# Substitutions in a nanobody directed at a MYG1 family protein

The target was a MYG1 family protein from Bacillota.

Target sequence: MSMQVPKNGFTHGGKFHADDVFSTALLRILRPDFTVTRGFSVPENFDGIVYDIGNGPFDHHAADRAERPNGIPYAAFGLLWKEFGAQLVGENQARLLDENFVQPLDLNDNTGESCLLADAIGGFNPLWDQPQDPDACFARAVDFAQVILENNIEA

Starting nanobody, numbered sequentially along the chain: QVQLVEYGGGSVQAGGYLRLSCVASGSISSFFMVGWYRQAPGKERELVASIVGRDFLNYADSVKGRFTISRDNAKNTVYLQMNSLKPEDTAVYYCAAKRAGRGTGYYWGQGTQVTVSS

Folding the sequences together gives this model.
């Protein structure tokens, strides 16, 4: 029973990380007209997909954080890849991409384990001493992540 | 390098049907995304339907249940079956394709006019 990707999404505002950026990139790959709203609390009865916030099926901040059999915890990106990846690339490739691409990003997000790609994404955040629109910075990061994810999917 | 050519546009009465075809000059199986966009006068180009990756399908809400996208890799062709046509479906329809990632933007056809009269 595959879940459909709705047009609208909601994720957290403020400082962004590879987790919410790659999650957004994946959803936009799956649905090219996907749009996202960033905020600090999920609107009541939000009509769309909520991720990396709100304690739903695509949030990993609850005390019952899911883990892979090898012990690597899921972040929001890994939960979305678990749900949608096989439809995009097939079962075998979805498993390989989880192991080689998704797990390092999820591990970094949950533990702080070093990940150069996650650091690169973090570099898109507004500078603390300059007036920058965080949503515009987020959008640029998502554009970058989408290029990377598409190439990894196609490889 | 790759050319996309649309066929099957035309005029039809409301409630009618049309089938659009998009023929590619290269292998269509090499594209990460194939799809149909449309642009009505005075409006921005919008996604109508797409196939992403292996078989992930999307439809604009306004066409769900009425339009069906499909492809035939052996014929290098993408199809759009349009049923229950409405006057608001009147637009130029463009075939679009995208390779993964790397600075290759969308390949676009020249478009085919669809006119639905009431």
């Amino acid at each position: 029973m595959s879940m459909q990707v709705p047009k609208n999404g909601f994720t957290h505002g403020g400082k962004f990380h590879a987790d919410d950026v790659f999650s957004t990139a994946l959803l936009r790959i799956l649905r090219p007209d996907f749009t996202v709203t960033r905020g600090f609390s999920v609107p009541e009865n939000f009509d769309g997909i909520v991720y990396d916030i709100g304690n739903g099926p695509f949030d990993h901040h609850a005390a019952d954080r899911a883990e892979r059999p090898n012990g690597i915890p899921y972040a929001a990106f890994g939960l979305l890849w678990k749900e949608f990846g096989a439809q995009l690339v097939g079962e075998n490739q979805a498993r390989l991409l989880d192991e080689n691409f998704v797990q390092p990003l999820d591990l970094n997000d949950n533990t702080g384990e070093s990940c150069l790609l996650a650091d690169a994404i973090g570099g898109f955040n507004p500078l603390w001493d300059q007036p920058q629109d965080p949503d515009a910075c987020f959008a640029r990061a998502v554009d970058f992540a989408q290029v990377i994810l598409e190439n990894n999917i196609e490889a | 390098q790759v050319q996309l050519v649309e066929y099957g546009g035309g005029s039809v009465q409301a409630g009618g049907y049309l089938r659009l075809s998009c023929v590619a000059s290269g292998s269509i199986s090499s594209f990460f995304m194939v799809g149909w966009y449309r642009q009505a006068p005075g409006k921005e180009r919008e996604l109508v339907a797409s196939i992403v990756g292996r078989d992930f399908l999307n439809y604009a809400d306004s066409v769900k249940g009425r339009f069906t996208i499909s492809r035939d890799n052996a014929k290098n062709t993408v199809y759009l079956q349009m049923n229950s046509l409405k006057p608001e479906d009147t637009a130029v329809y463009y075939c679009a394709a995208k390779r993964a990632g790397r600075g290759t933007g969308y390949y676009w056809g020249q478009g085919t006019q669809v006119t639905v009269s009431s």

All structures and binding effects described here were computed and would have to be confirmed by experiment.

1. The first step changed the binder's serine 50 to isoleucine in CDR2 and lysine 98 to arginine in CDR3. Ser50 had only grazed target Pro32, while Lys98 formed a salt bridge with target Glu150. The pair was predicted to improve binding and became the running best. Ile50 packed against Pro32, Arg98 kept the salt bridge, and other CDR2 residues gained contacts with target Leu30, Gln87 and Val89. Better nonpolar packing may have contributed, but neither substitution was tested alone.

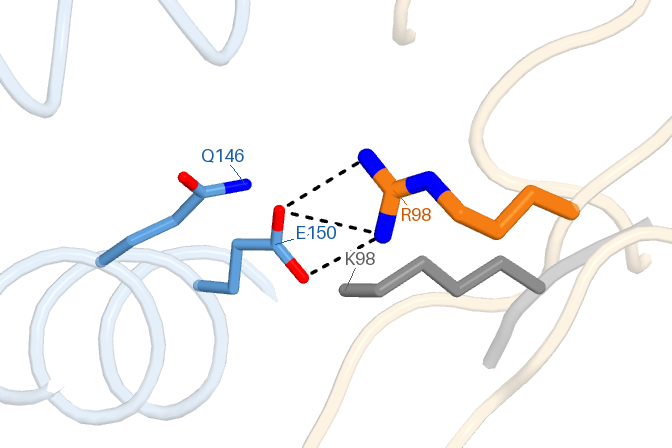
Lysine 98 to arginine beside target Gln146 and Glu150, with the old side chain in gray, the new one in orange and target residues in blue. Only one of the repeated predictions is pictured each time, with dashes for its possible hydrogen bonds; the text goes by what most predictions agree on, which may be fewer bonds.

2. In CDR3, arginine 102, which rested against target Val147, was changed to lysine. Predicted binding was essentially unchanged, and the running best kept its arginine. Lys102 made no lasting contact with the target, suggesting that the contact with Val147 from this position had mattered little.

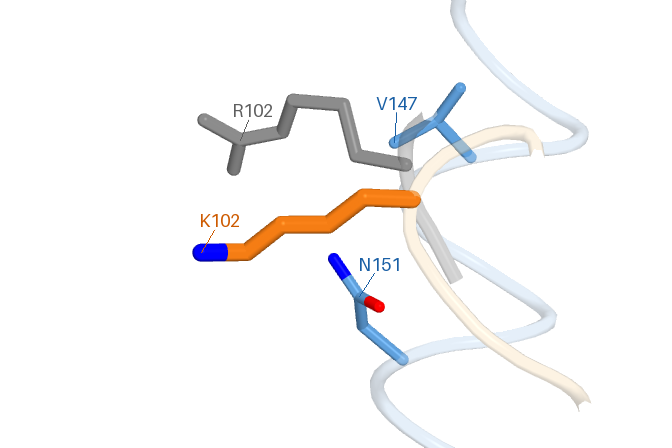
Arginine 102 to lysine, with target Val147 and Asn151.

3. Phenylalanine 32 in CDR1, which lay against target Ile29, Leu88 and Glu150, was changed to tyrosine. This substitution was predicted to impair binding and was dropped. Tyr32 hydrogen-bonded to Glu150 and still packed against it, but no longer against Ile29 or Leu88. The added polar bond apparently did not repay the loss of hydrophobic contact.

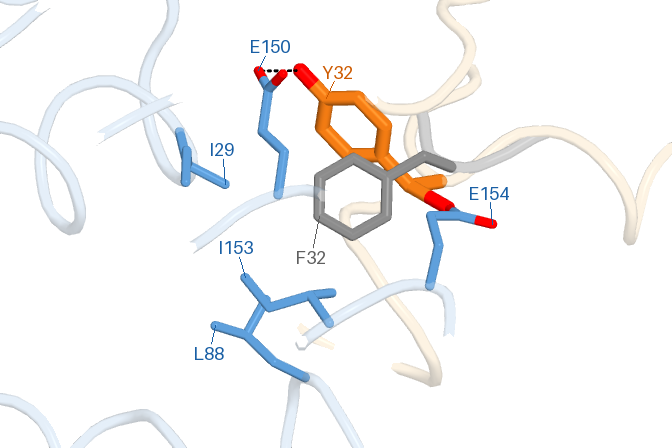
Phenylalanine 32 to tyrosine among target Ile29, Leu88, Glu150, Ile153 and Glu154.

4. This step changed phenylalanine 56 to isoleucine in CDR2. Phe56 had nestled among target Val5, Leu30, Phe84 and Gln87, and shared a backbone hydrogen bond with Gln87. Binding was predicted to be severely impaired, so the running best stood. The variant could not be placed reliably on the target, leaving its contacts unknown. A shorter, branched side chain, although hydrophobic, probably could not fill the space occupied by the flat ring.

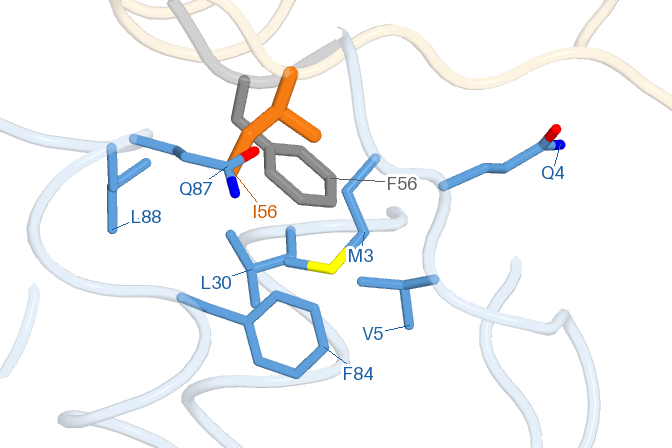
Phenylalanine 56 to isoleucine, with target residues including Val5, Leu30, Phe84 and Gln87.

5. Two binder substitutions were combined, phenylalanine 32 to tyrosine and phenylalanine 56 to tyrosine. Phe32 had touched target Ile29, Leu88 and Glu150, and Phe56 had touched target Val5, Leu30, Phe84 and Gln87. Predicted binding stayed about level with the running best, and neither was adopted. Tyr32 packed against Ile29 and hydrogen-bonded to Glu150, while Tyr56 kept most of the ring's packing and hydrogen-bonded to the Val5 backbone. Since Tyr32 alone had been unfavorable, Tyr56 may have offset its cost.

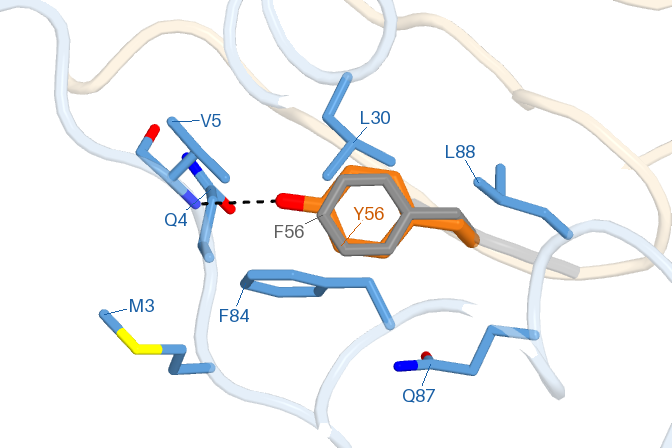
Phenylalanine 56 to tyrosine near target Val5, Leu30, Phe84 and Gln87.

6. Glycine 103, a CDR3 residue without persistent target contact, was changed to leucine. The substitution was predicted to improve binding and was carried forward. Leu103 reached Asp143, Gln146 and Val147 on a target helix, and binder Ala100 regained a contact with target Glu150 that had been lost in step 1. The leucine probably extended the interface by covering Val147 and the nonpolar parts of the neighboring side chains.

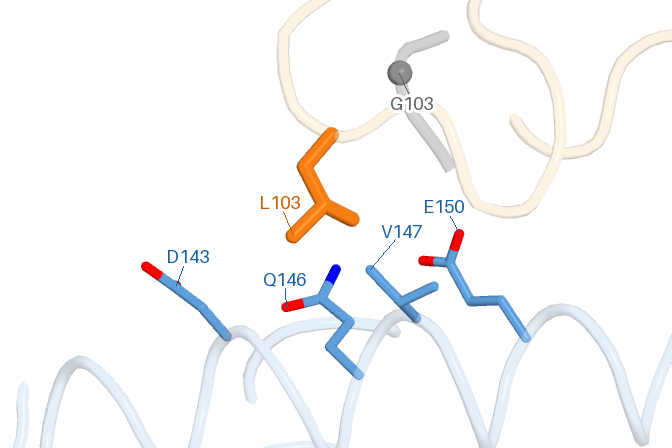
Glycine 103 to leucine beside target Asp143, Gln146, Val147 and Glu150, with the old binder superimposed on the new pose.

7. The binder's phenylalanine 56, seated against target Val5, Leu30, Phe84 and Gln87, was changed to aspartate. A large impairment of binding was predicted, and the substitution was discarded. No dependable model of the complex emerged. Aspartate would have removed the ring and brought a charge into largely hydrophobic surroundings, where shedding its bound water was likely to be costly.

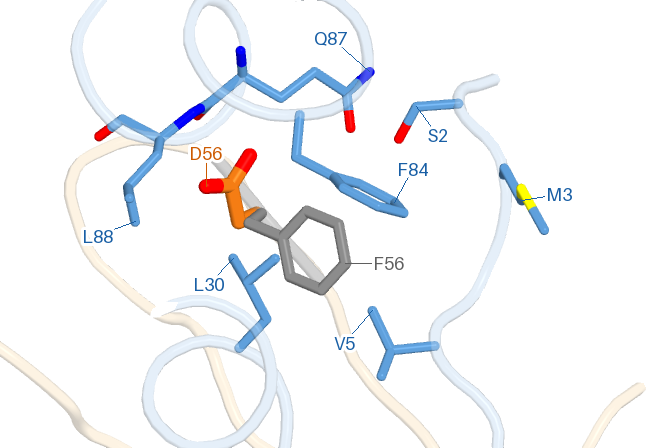
Phenylalanine 56 to aspartate, overlaid on the earlier design's pose, with target Val5, Leu30, Phe84 and Gln87.

8. In CDR1, phenylalanine 32 was changed to arginine. In the running best, its ring contacted target Ile29, Glu150, Ile153 and Glu154. The change was predicted to impair binding and was not kept. Arg32 formed salt bridges with Glu150 and Glu154 but gave up the packing against the isoleucines. As with tyrosine, polar bonds to the glutamates seemed to be worth less here than nonpolar contact.

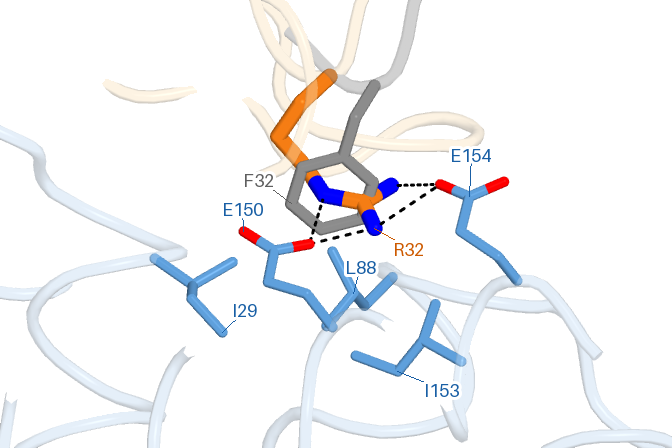
Phenylalanine 32 to arginine, with target Ile29, Glu150, Ile153 and Glu154.

9. Alanine 100 in CDR3, which sat against target Glu150 and Glu154, was changed to leucine. Predicted binding was impaired, so alanine remained. Leu100 kept those contacts and also reached target Ile153, but binder Phe32 lost its contacts with Glu150 and Ile153 and touched target Leu88 instead. The larger side chain may have crowded Phe32 away from that helix.

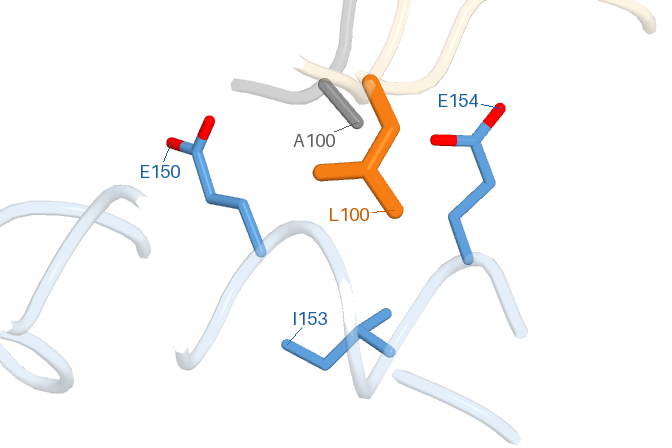
Alanine 100 to leucine beside target Glu150, Ile153 and Glu154.

10. This step changed glycine 53 to aspartate and phenylalanine 56 to methionine, both in CDR2. Gly53 had made only marginal contact with target Leu88, whereas Phe56 lay among target Val5, Leu30, Phe84 and Gln87. Together they were predicted to impair binding greatly, and both were dropped. The modeled placement was too uncertain for contacts to be assigned. A charge near Leu88, the loss of glycine's flexibility or the missing ring could each have been responsible.

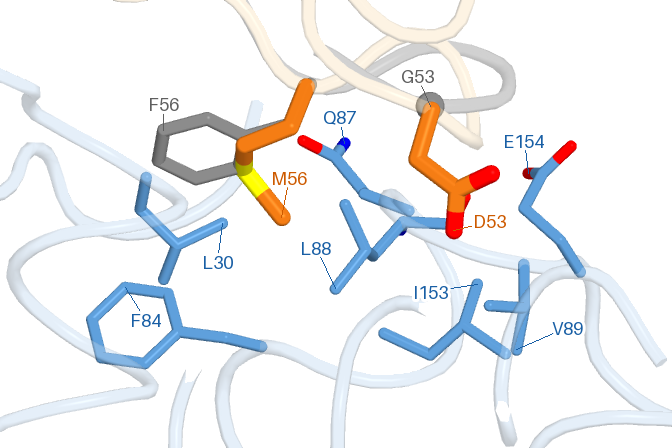
Glycine 53 to aspartate and phenylalanine 56 to methionine, overlaid on the earlier design's pose, with target Leu30, Phe84, Gln87 and Leu88.

11. Asparagine 58 in CDR2 was changed to threonine. Asn58 had hydrogen-bonded to the backbone of target Leu30 and leaned on target Arg31. This substitution was predicted to improve binding substantially and entered the running best. Thr58 made the same contacts, so these did not explain the gain. One possibility was that the more constrained, β-branched threonine held the hydrogen bond at a lower conformational cost.

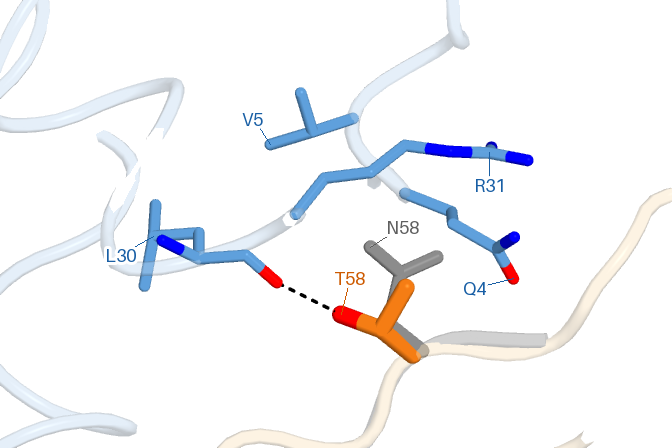
Asparagine 58 to threonine, with target Gln4, Val5, Leu30 and Arg31.

12. In CDR2, arginine 54 was changed to valine and phenylalanine 56 to histidine. Arg54 had shared a backbone hydrogen bond with target Leu88 and touched Val89 and Gly90, while Phe56 contacted target Val5, Leu30, Phe84, Gln87 and Leu88. The combination was predicted to impair binding and was set aside. Val54 kept the backbone bond and added one to Gln87, but lost Gly90. His56 retained Leu30 and Phe84 and hydrogen-bonded to Gln87, but lost Val5 and Leu88. The smaller, more polar ring may have suited the site less well, although its effect could not be separated from the valine's.

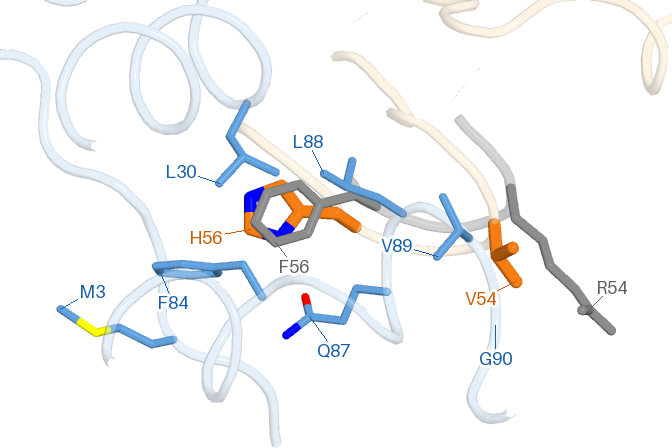
Arginine 54 to valine and phenylalanine 56 to histidine, with target Leu30, Phe84 and Gln87 through Gly90.

13. The binder's phenylalanine 32 was changed to tyrosine and its phenylalanine 56 to methionine. The former had touched target Ile29, Glu150, Ile153 and Glu154, and the latter target Val5, Leu30, Phe84, Gln87 and Leu88. Binding was predicted to be strongly impaired, and the running best was retained. Tyr32 again hydrogen-bonded to Glu150, while Met56 packed only against Leu30, Phe84 and Gln87. Nearby, binder Val52 lost contact with target Ile29 and Leu88. The setback exceeded that of Tyr32 alone in an earlier design, hinting that flexible methionine was a poor replacement for the ring.

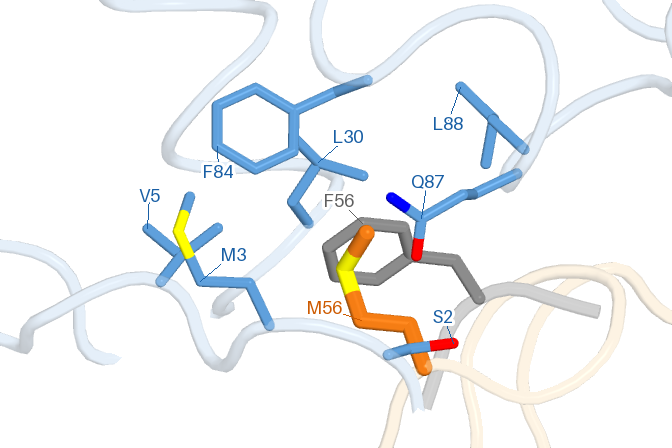
Phenylalanine 56 to methionine among target Val5, Leu30, Phe84, Gln87 and Leu88.

14. Leucine 57 in CDR2, which had no stable contact with the target, was changed to phenylalanine. Little change in binding was predicted, and leucine stayed. Phe57 formed a hydrogen bond to target Gln4 through its backbone, while framework Lys64 of the binder lost contact with that residue. The ring itself found no partner, which probably accounted for its lack of effect.

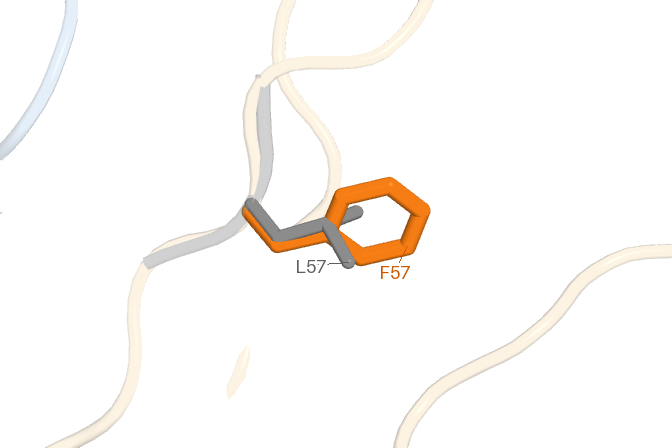
Leucine 57 to phenylalanine, with no target residue near enough to be shown.

15. Aspartate 55 in CDR2, whose backbone hydrogen-bonded to that of target Gln87, was changed to asparagine. This left predicted binding about the same, and the substitution was not adopted. Asn55 made the same bond, consistent with an interaction that did not depend on side-chain charge.

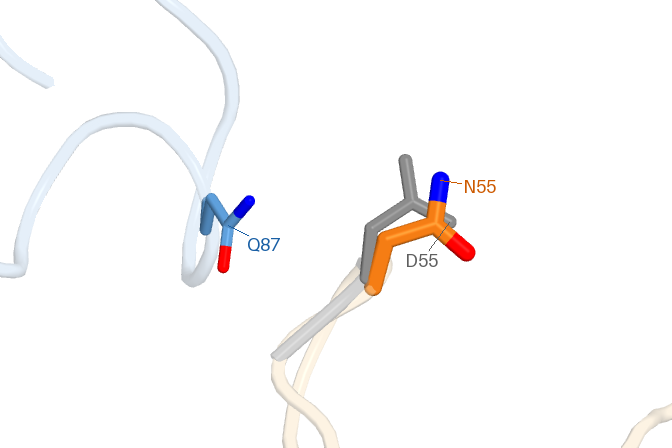
Aspartate 55 to asparagine beside target Gln87.

The best design overall came from step 11 and carried Ile50, Thr58, Arg98 and Leu103. Together these substitutions were predicted to improve binding greatly over the starting nanobody, and the interface was modeled with confidence.

Final sequence: QVQLVEYGGGSVQAGGYLRLSCVASGSISSFFMVGWYRQAPGKERELVAIIVGRDFLTYADSVKGRFTISRDNAKNTVYLQMNSLKPEDTAVYYCAARRAGRLTGYYWGQGTQVTVSS

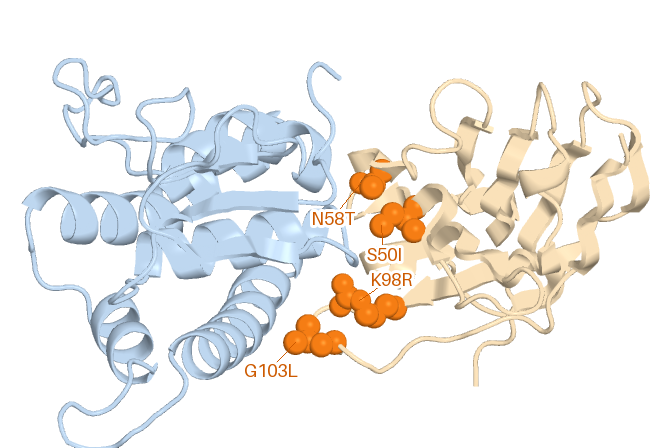
The whole final complex, with the target in pale blue, the binder in pale orange and side chains that differ from the start as orange spheres.

Against this target, the predictions favored a binder built around two aromatic residues. Position 56 needed a large ring against target Leu30 and Phe84, with tyrosine a plausible alternative to phenylalanine. Position 32 did best with phenylalanine against target Ile29 and Ile153. Around these, the predictions favored threonine at 58 bonding to the target's Leu30 backbone, leucine at 103 covering the helix near Val147, and a small residue at 100. Binder Ile50 on target Pro32 and binder Arg98 paired with target Glu150 were supported only jointly, while the substitutions tried at binder positions 55, 57 and 102 made little difference. The predictions argued against nonaromatic side chains at 56, extra bulk at 100, and trading nonpolar packing at 32 for hydrogen bonds or salt bridges.